The binder covers a surface of strands and loops where lysines and arginines lie among aromatic side chains. That surface belongs to an RNA 2',3'-cyclic phosphodiesterase from Bacillaceae.

Target sequence: MIKTHYFIAVTLEEKIKEQLAKWSESVKSHFPFRTWVHQQDYHITLAFLGETPTEKGEAVCEKLHEIGQQHERFSLTLAEIGIFGQPRAPRILWQTVEQEQALIALRNDVYGACEHIGFTLDARPFAPHITIARKWQGEEEFSLEKLKSFERVQGCFTVKEVILYRTHLDRVPKYEAIALFPLSH

Starting design, a helical minibinder of 71 residues: MEDYEVLDLMYEELAKKMPSFAEYYKEVFEDAKKKGEKNFEKFLDENFPDELIEFFDDIFLKYGLFDFLNQ

Folding the sequences together gives this model.
């Protein structure tokens, strides 16, 4: 059987997605990463669920609906760019957001609801980020200083909903929005 | 470290940090050991979503195993 994977995330506004995609195109030839994330796939993950049997999926949706009613919309501001992995050959290039208590509170409720339903989730601390590219392939060593010399995307966006996504390993864009759960005003 | 020991470490770390995922992927690791998997980059790409690849990247960095991710 094909393994199915689900995760819960917030997305960016289209204007910011377009700006990040345009920035990615402008630096791509200087920074050869193997994979650049598709514009439609930009997101900040709140909880990675993996396999989600139908009954657990229904319970998740009920809880996310409730959570949406209890959390107001909030703004996130783009902050730093950085990497995960080896500094000279990174595995992940990412964009962060400034610390926002509303995002932390939202994530904590989502994570806790999923654990209550019976998921055993990633125990690592929440590190909100937007993945931009993966797997350095340049012949020369990667330089974060050089990358930061390019004009970066600045701006903010409103988080208006929580989204349940399904991952499709064999296509681009990879993520299908299964359900959207609006936040309150 | 031997290839099968890298696979065992990956599974053991998954089981510690994300037990329901370890159960879900148990057969994938058993099959990889049985066939003597040596191409870990391909193994990751073919079997796991990006979130788990990121988890395993952290394990490879932590244990100094990055050379096994053949470039």
């Amino acid at each position: 059987m094909i393994k199915t994977h689900y995760f819960i995330a917030v997305t960016l506004e289209e204007k910011i997605k377009e700006q990040l995609a345009k920035w990615s195109e402008s630096v791509k030839s200087h920074f050869p990463f193997r994979t650049w994330v598709h514009q439609q796939d930009y997101h900040i993950t709140l909880a990675f669920l993996g396999e989600t049997p139908t009954e657990k999926g229904e319970a998740v949706c009920e809880k996310l609906h409730e959570i949406g009613q209890q959390h107001e919309r909030f703004s996130l501001t783009l902050a730093e760019i950085g990497i995960f992995g080896q500094p000279r050959a990174p595995r992940i290039l990412w964009q962060t957001v400034e610390q926002e208590q509303a995002l932390i509170a939202l994530r904590n409720d989502v994570y806790g609801a999923c654990e209550h339903i019976g998921f055993t989730l990633d125990a690592r601390p929440f590190a909100p980020h937007i993945t931009i590219a993966r797997k350095w392939q340049g012949e020369e060593e990667f330089s974060l200083e050089k990358l930061k010399s390019f004009e970066r995307v600045q701006g903010c966006f409103t988080v208006k909903e929580v989204i349940l996504y399904r991952t499709h390993l064999d296509r681009v864009p990879k993520y299908e929005a299964i359900a959207l759960f609006p936040l309150s005003h | 470290m031997e290839d099968y020991e890298v696979l065992d470490l990956m599974y053991e770390e998954l089981a510690k940090k994300m037990p329901s995922f370890a159960e879900y992927y148990k057969e994938v690791f058993e099959d990889a050991k049985k066939k003597g998997e040596k191409n870990f980059e391909k193994f990751l790409d073919e079997n796991f979503p990006d979130e788990l690849i990121e988890f395993f990247d952290d394990i490879f960095l932590k244990y100094g195993l990055f050379d096994f991710l053949n470039q």

All structures and effects on binding here are computed rather than measured, and reflect a prediction model's judgment of the interface. Each mutant is made from the template, the best design so far, and compared with it.

## Mutant 1

Problem: What do F21I, D45L and D58W, in helices 2, 3 and 4, do together?

Solution: Computed binding goes down. Binder I21 keeps target F48 but loses L49 and G50. Salt bridges to target R34, K135 and R124 give way to packing on R34, F84 and R124, which may be poor compensation for the lost charge pairs.

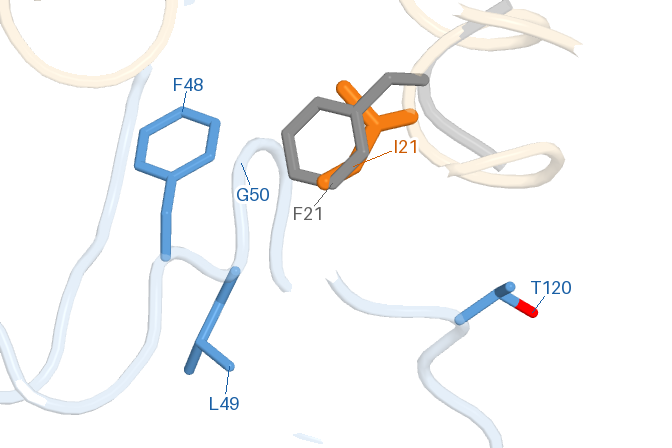
F21I near target F48, L49 and G50, with the old side chain gray, the new one orange and target residues blue. Dashes in these pictures mark polar contacts in a single prediction; the text follows the consensus of the predictions, so the two can differ.

## Mutant 2

Problem: Does E27D, in helix 2, matter?

Solution: Yes, it brings a predicted gain and enters the template. The glutamate has no steady partner, whereas the aspartate forms a salt bridge with target K3. The shorter side chain probably holds its charge in a better place.

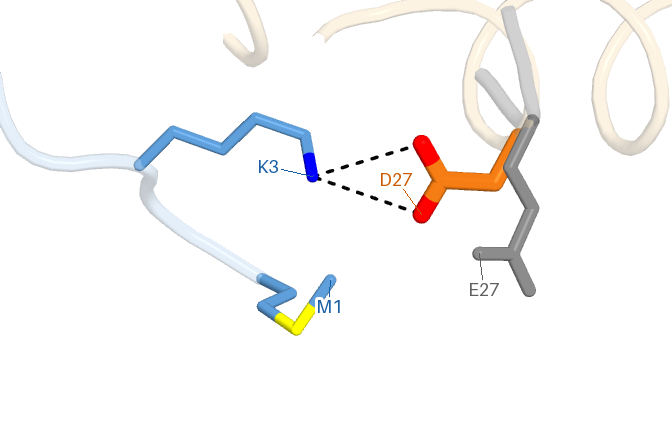
E27D beside target M1 and K3.

## Mutant 3

Problem: How do E54D and D57Y in helix 4 fare with N70D in helix 5?

Solution: The mutant scores about level with the template, which stays. Binder D54 retains target I92 and R134. Binder Y57 gives up a salt bridge to target R91 and adds packing on F84 and I92, while binder D70 pairs with that arginine. Gains and losses may cancel.

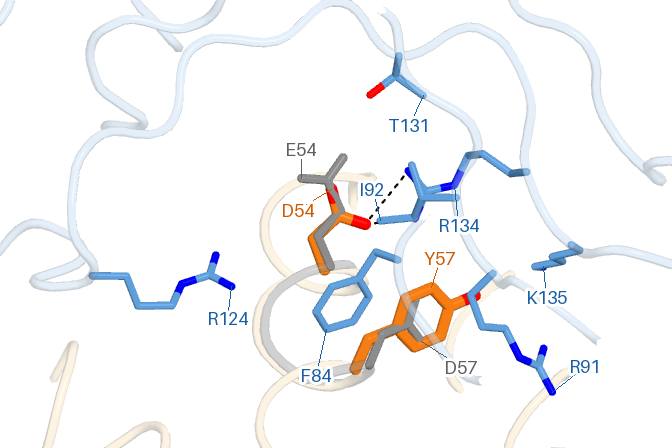
E54D and D57Y among target F84, R91, I92 and R134.

## Mutant 4

Problem: What follows from M18Q in a loop, E41T in helix 3 and L69E in helix 5?

Solution: The predicted loss is large. In the template, M18 rests against target D122, E41 pairs with target R91 and K135, and L69 grazes target R91. The model cannot place the mutant reliably, so contacts cannot identify the cause.

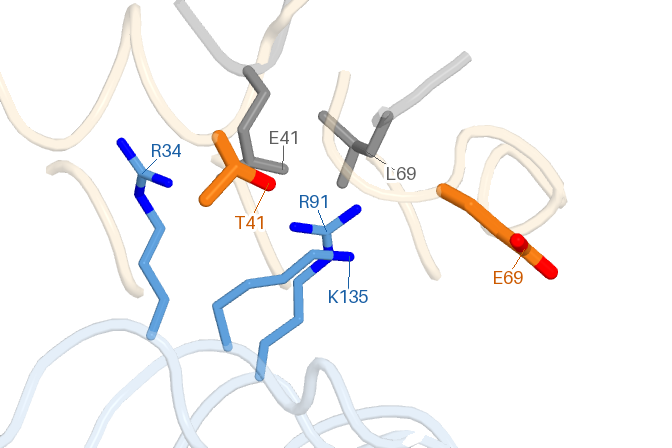
E41T and L69E with target R34, R91 and K135.

## Mutant 5

Problem: What does Y25N do in helix 2?

Solution: The modelled interface deteriorates. The tyrosine lies against target K3 and H5 and hydrogen bonds to the histidine. Asparagine hardly reaches either, suggesting that it is too small in this setting.

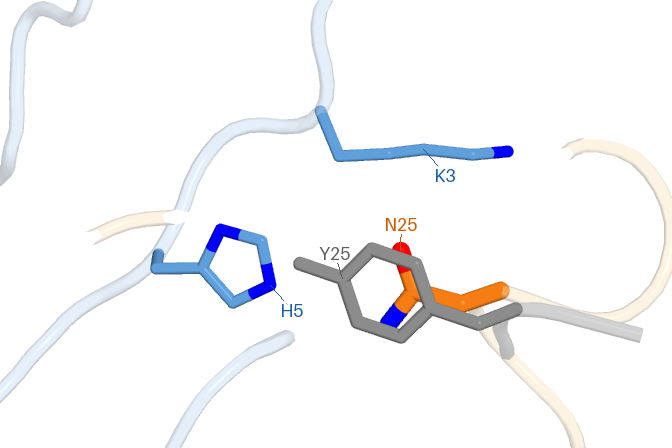
Y25N next to target K3 and H5.

## Mutant 6

Problem: What if Y25N comes with E51P and D57Y in helix 4?

Solution: Computed binding goes up, and all three are carried forward. Binder P51 adds target T45 to its contact with target F48, and sits near the helix start, where proline is readily tolerated. Binder Y57 spreads over target F84, R91, I92 and R134, and binder N25 now hydrogen bonds to target H5. This mutant alone cannot divide the credit.

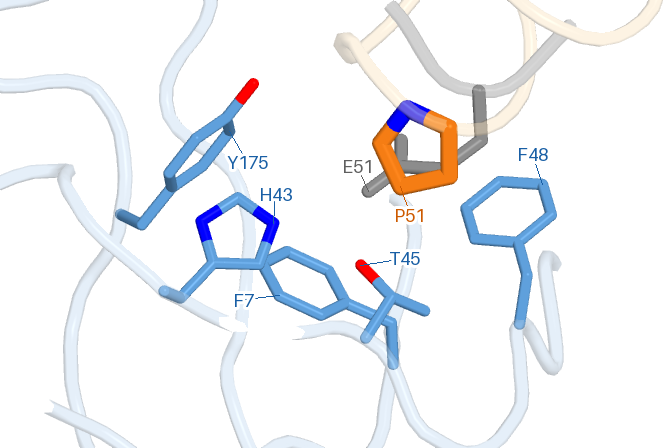
E51P amid target F7, T45 and F48.

## Mutant 7

Problem: How does the design respond to D45E in helix 3, P49L in the following loop and L61Y in helix 4?

Solution: It is far less likely to bind, by the model, and its placement is uncertain. The template's P49 nestles among target H5, F48, T167, L169 and Y175, where leucine may fit poorly. Disturbing binder D45's salt bridges or binder L61's contact with target F84 could also contribute.

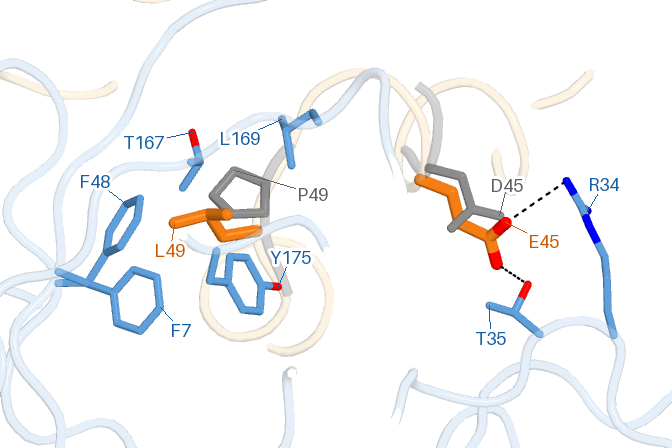
P49L and D45E near target R34, T35, F48, L169 and Y175.

## Mutant 8

Problem: What is the effect of F66Y in helix 5?

Solution: It scores below the template. The ring still meets target G85, Q86 and R91, and its backbone gains a hydrogen bond to R91. However, binder D67 and N70 lose their hydrogen bonds to target Q86, perhaps because accommodating the hydroxyl shifts the helix.

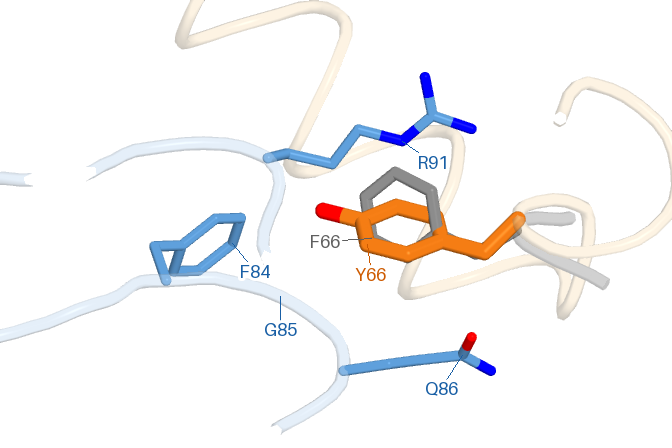
F66Y alongside target G85, Q86 and R91.

## Mutant 9

Problem: How does E41D, in helix 3, compare?

Solution: The modelled interface improves, and D41 is kept. Aspartate preserves the salt bridge to target R91 and the contact with K135, but packing on target R34 and R91 disappears. These contacts do not explain the gain.

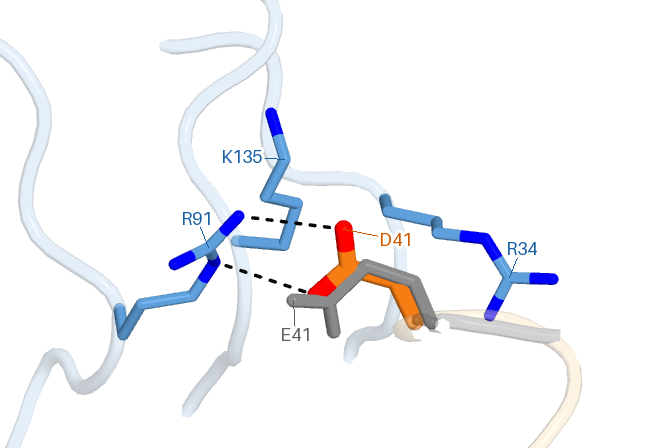
E41D with target R34, R91 and K135.

## Mutant 10

Problem: What comes of D27Q in helix 2 plus F48I in a binder loop?

Solution: Computed binding drops sharply, leaving no dependable bound structure. Glutamine lacks the charge that pairs with target K3. The binder's own F48 only brushes target L169, but might support the binder's fold. Either substitution could be responsible.

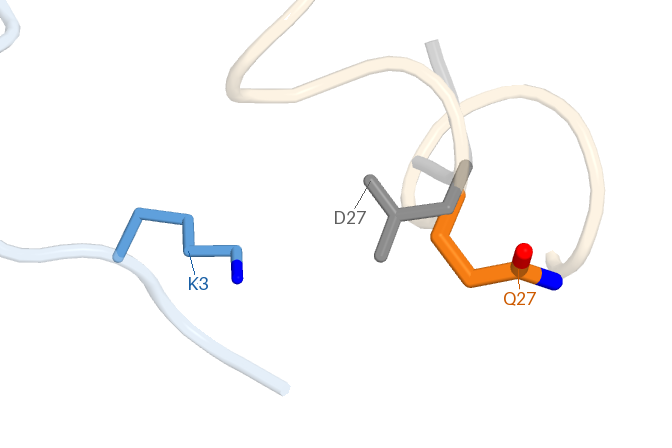
D27Q and target K3.

## Mutant 11

Problem: Does P19L, in helix 2, matter?

Solution: Computed binding is essentially unchanged, and the template keeps proline. Both residues only skim target T120, so leucine's greater bulk apparently finds little to bury.

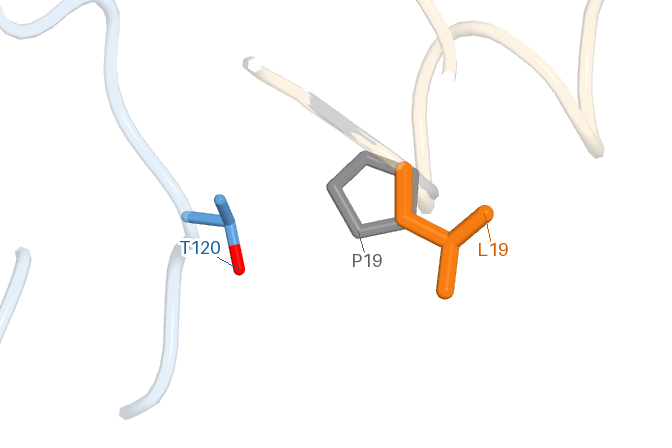
P19L near target T120.

## Mutant 12

Problem: What happens with Y57D in helix 4?

Solution: The mutant scores far below the template. Aspartate restores the salt bridge to target R91 but abandons F84, I92 and R134, and binder P49, P51 and F66 also lose contacts. This single substitution suggests that broad aromatic packing is worth much more here than a charge pair.

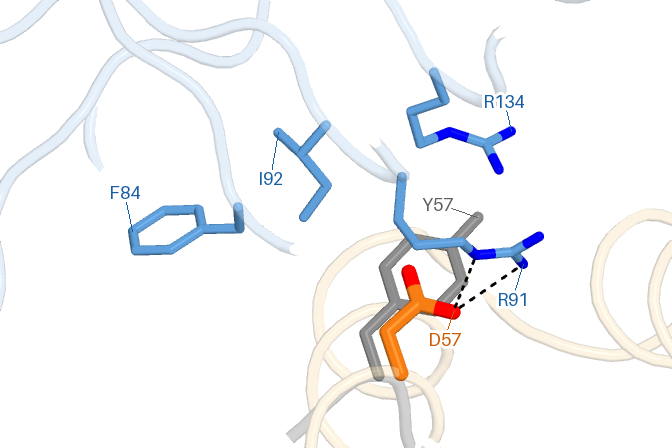
Y57D among target F84, R91, I92 and R134.

## Mutant 13

Problem: How do D50M and E54H fare in helix 4?

Solution: They bring a predicted loss. Binder M50 exchanges salt bridges to target R134 and K174 for packing on V37, T131 and R134. Binder H54 keeps target I92 but loses hydrogen bonds to H129 and T131. This polar, basic patch seems to prefer acids, though neither substitution is tested alone.

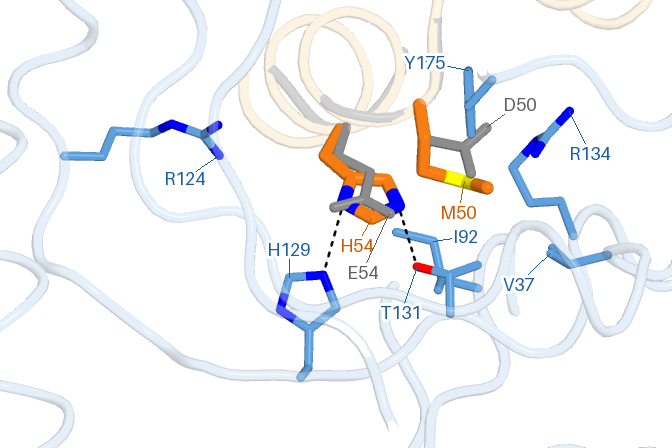
D50M and E54H near target V37, I92, H129, T131 and R134.

## Mutant 14

Problem: What do F21V in helix 2 and D45E in helix 3 do together?

Solution: The mutant scores above the template and replaces it. Binder V21 retains only target F48. Binder E45 keeps the bonds to target T35 and R134 and adds packing on T35, but loses the salt bridge to target R34, which binder K42 now touches. Which substitution helps is unresolved.

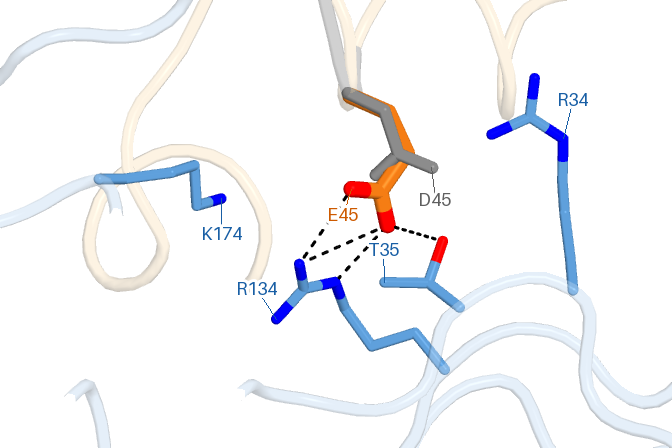
D45E beside target R34, T35 and R134.

## Mutant 15

Problem: What results from E45L in helix 3 with L52H and L61M in helix 4?

Solution: The modelled interface deteriorates greatly, so the template stands. Binder L45 cannot make the hydrogen bond to target T35 or the salt bridge to R134. Binder H52 sets a more polar ring against target F48, while binder M61 keeps target F84 and adds G85. The first two substitutions are plausible, unproven causes.

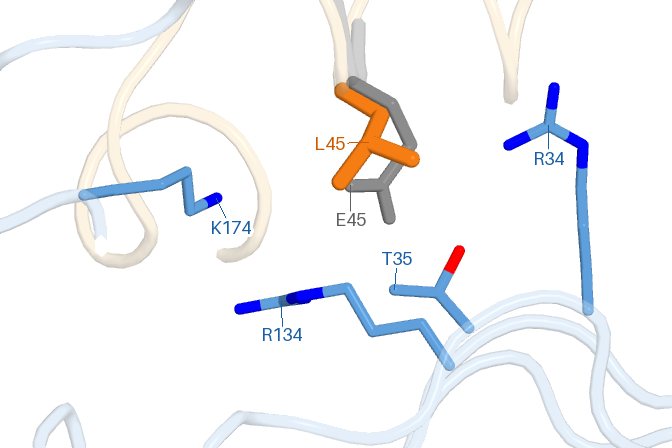
E45L beside target R34, T35 and R134.

## What the predictions favor

The best design is mutant 14, which scores far above the start and has a confidently predicted interface. It carries F21V, Y25N, E27D, E41D, D45E, E51P and D57Y.

Final sequence: MEDYEVLDLMYEELAKKMPSVAEYNKDVFEDAKKKGEKNFDKFLEENFPDPLIEFFYDIFLKYGLFDFLNQ

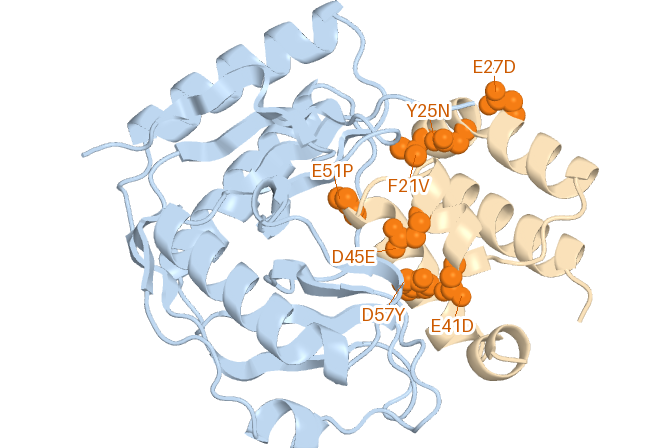
The final complex, with the target pale blue, the binder pale orange and side chains that differ from the start as orange spheres.

The predictions favor a nonpolar center, with binder P49, P51 and L52 around target F48. They also favor tyrosine at binder position 57, against target F84, R91 and I92. Elsewhere, acids meet the target's basic residues: binder D27 with K3, D41 with R91, E45 with R134, and D50 with R134 and K174. Aspartate outscores glutamate at positions 27 and 41, while binder E54 supplies hydrogen bonds to target H129 and T131.

In the binder, the model disfavors aspartate at 57 in place of the template's tyrosine, tyrosine at 66, and Y25N on its own. Replacing the acids at 27, 41, 45 or 50 with uncharged residues also looks best avoided, although that evidence comes only from combined substitutions.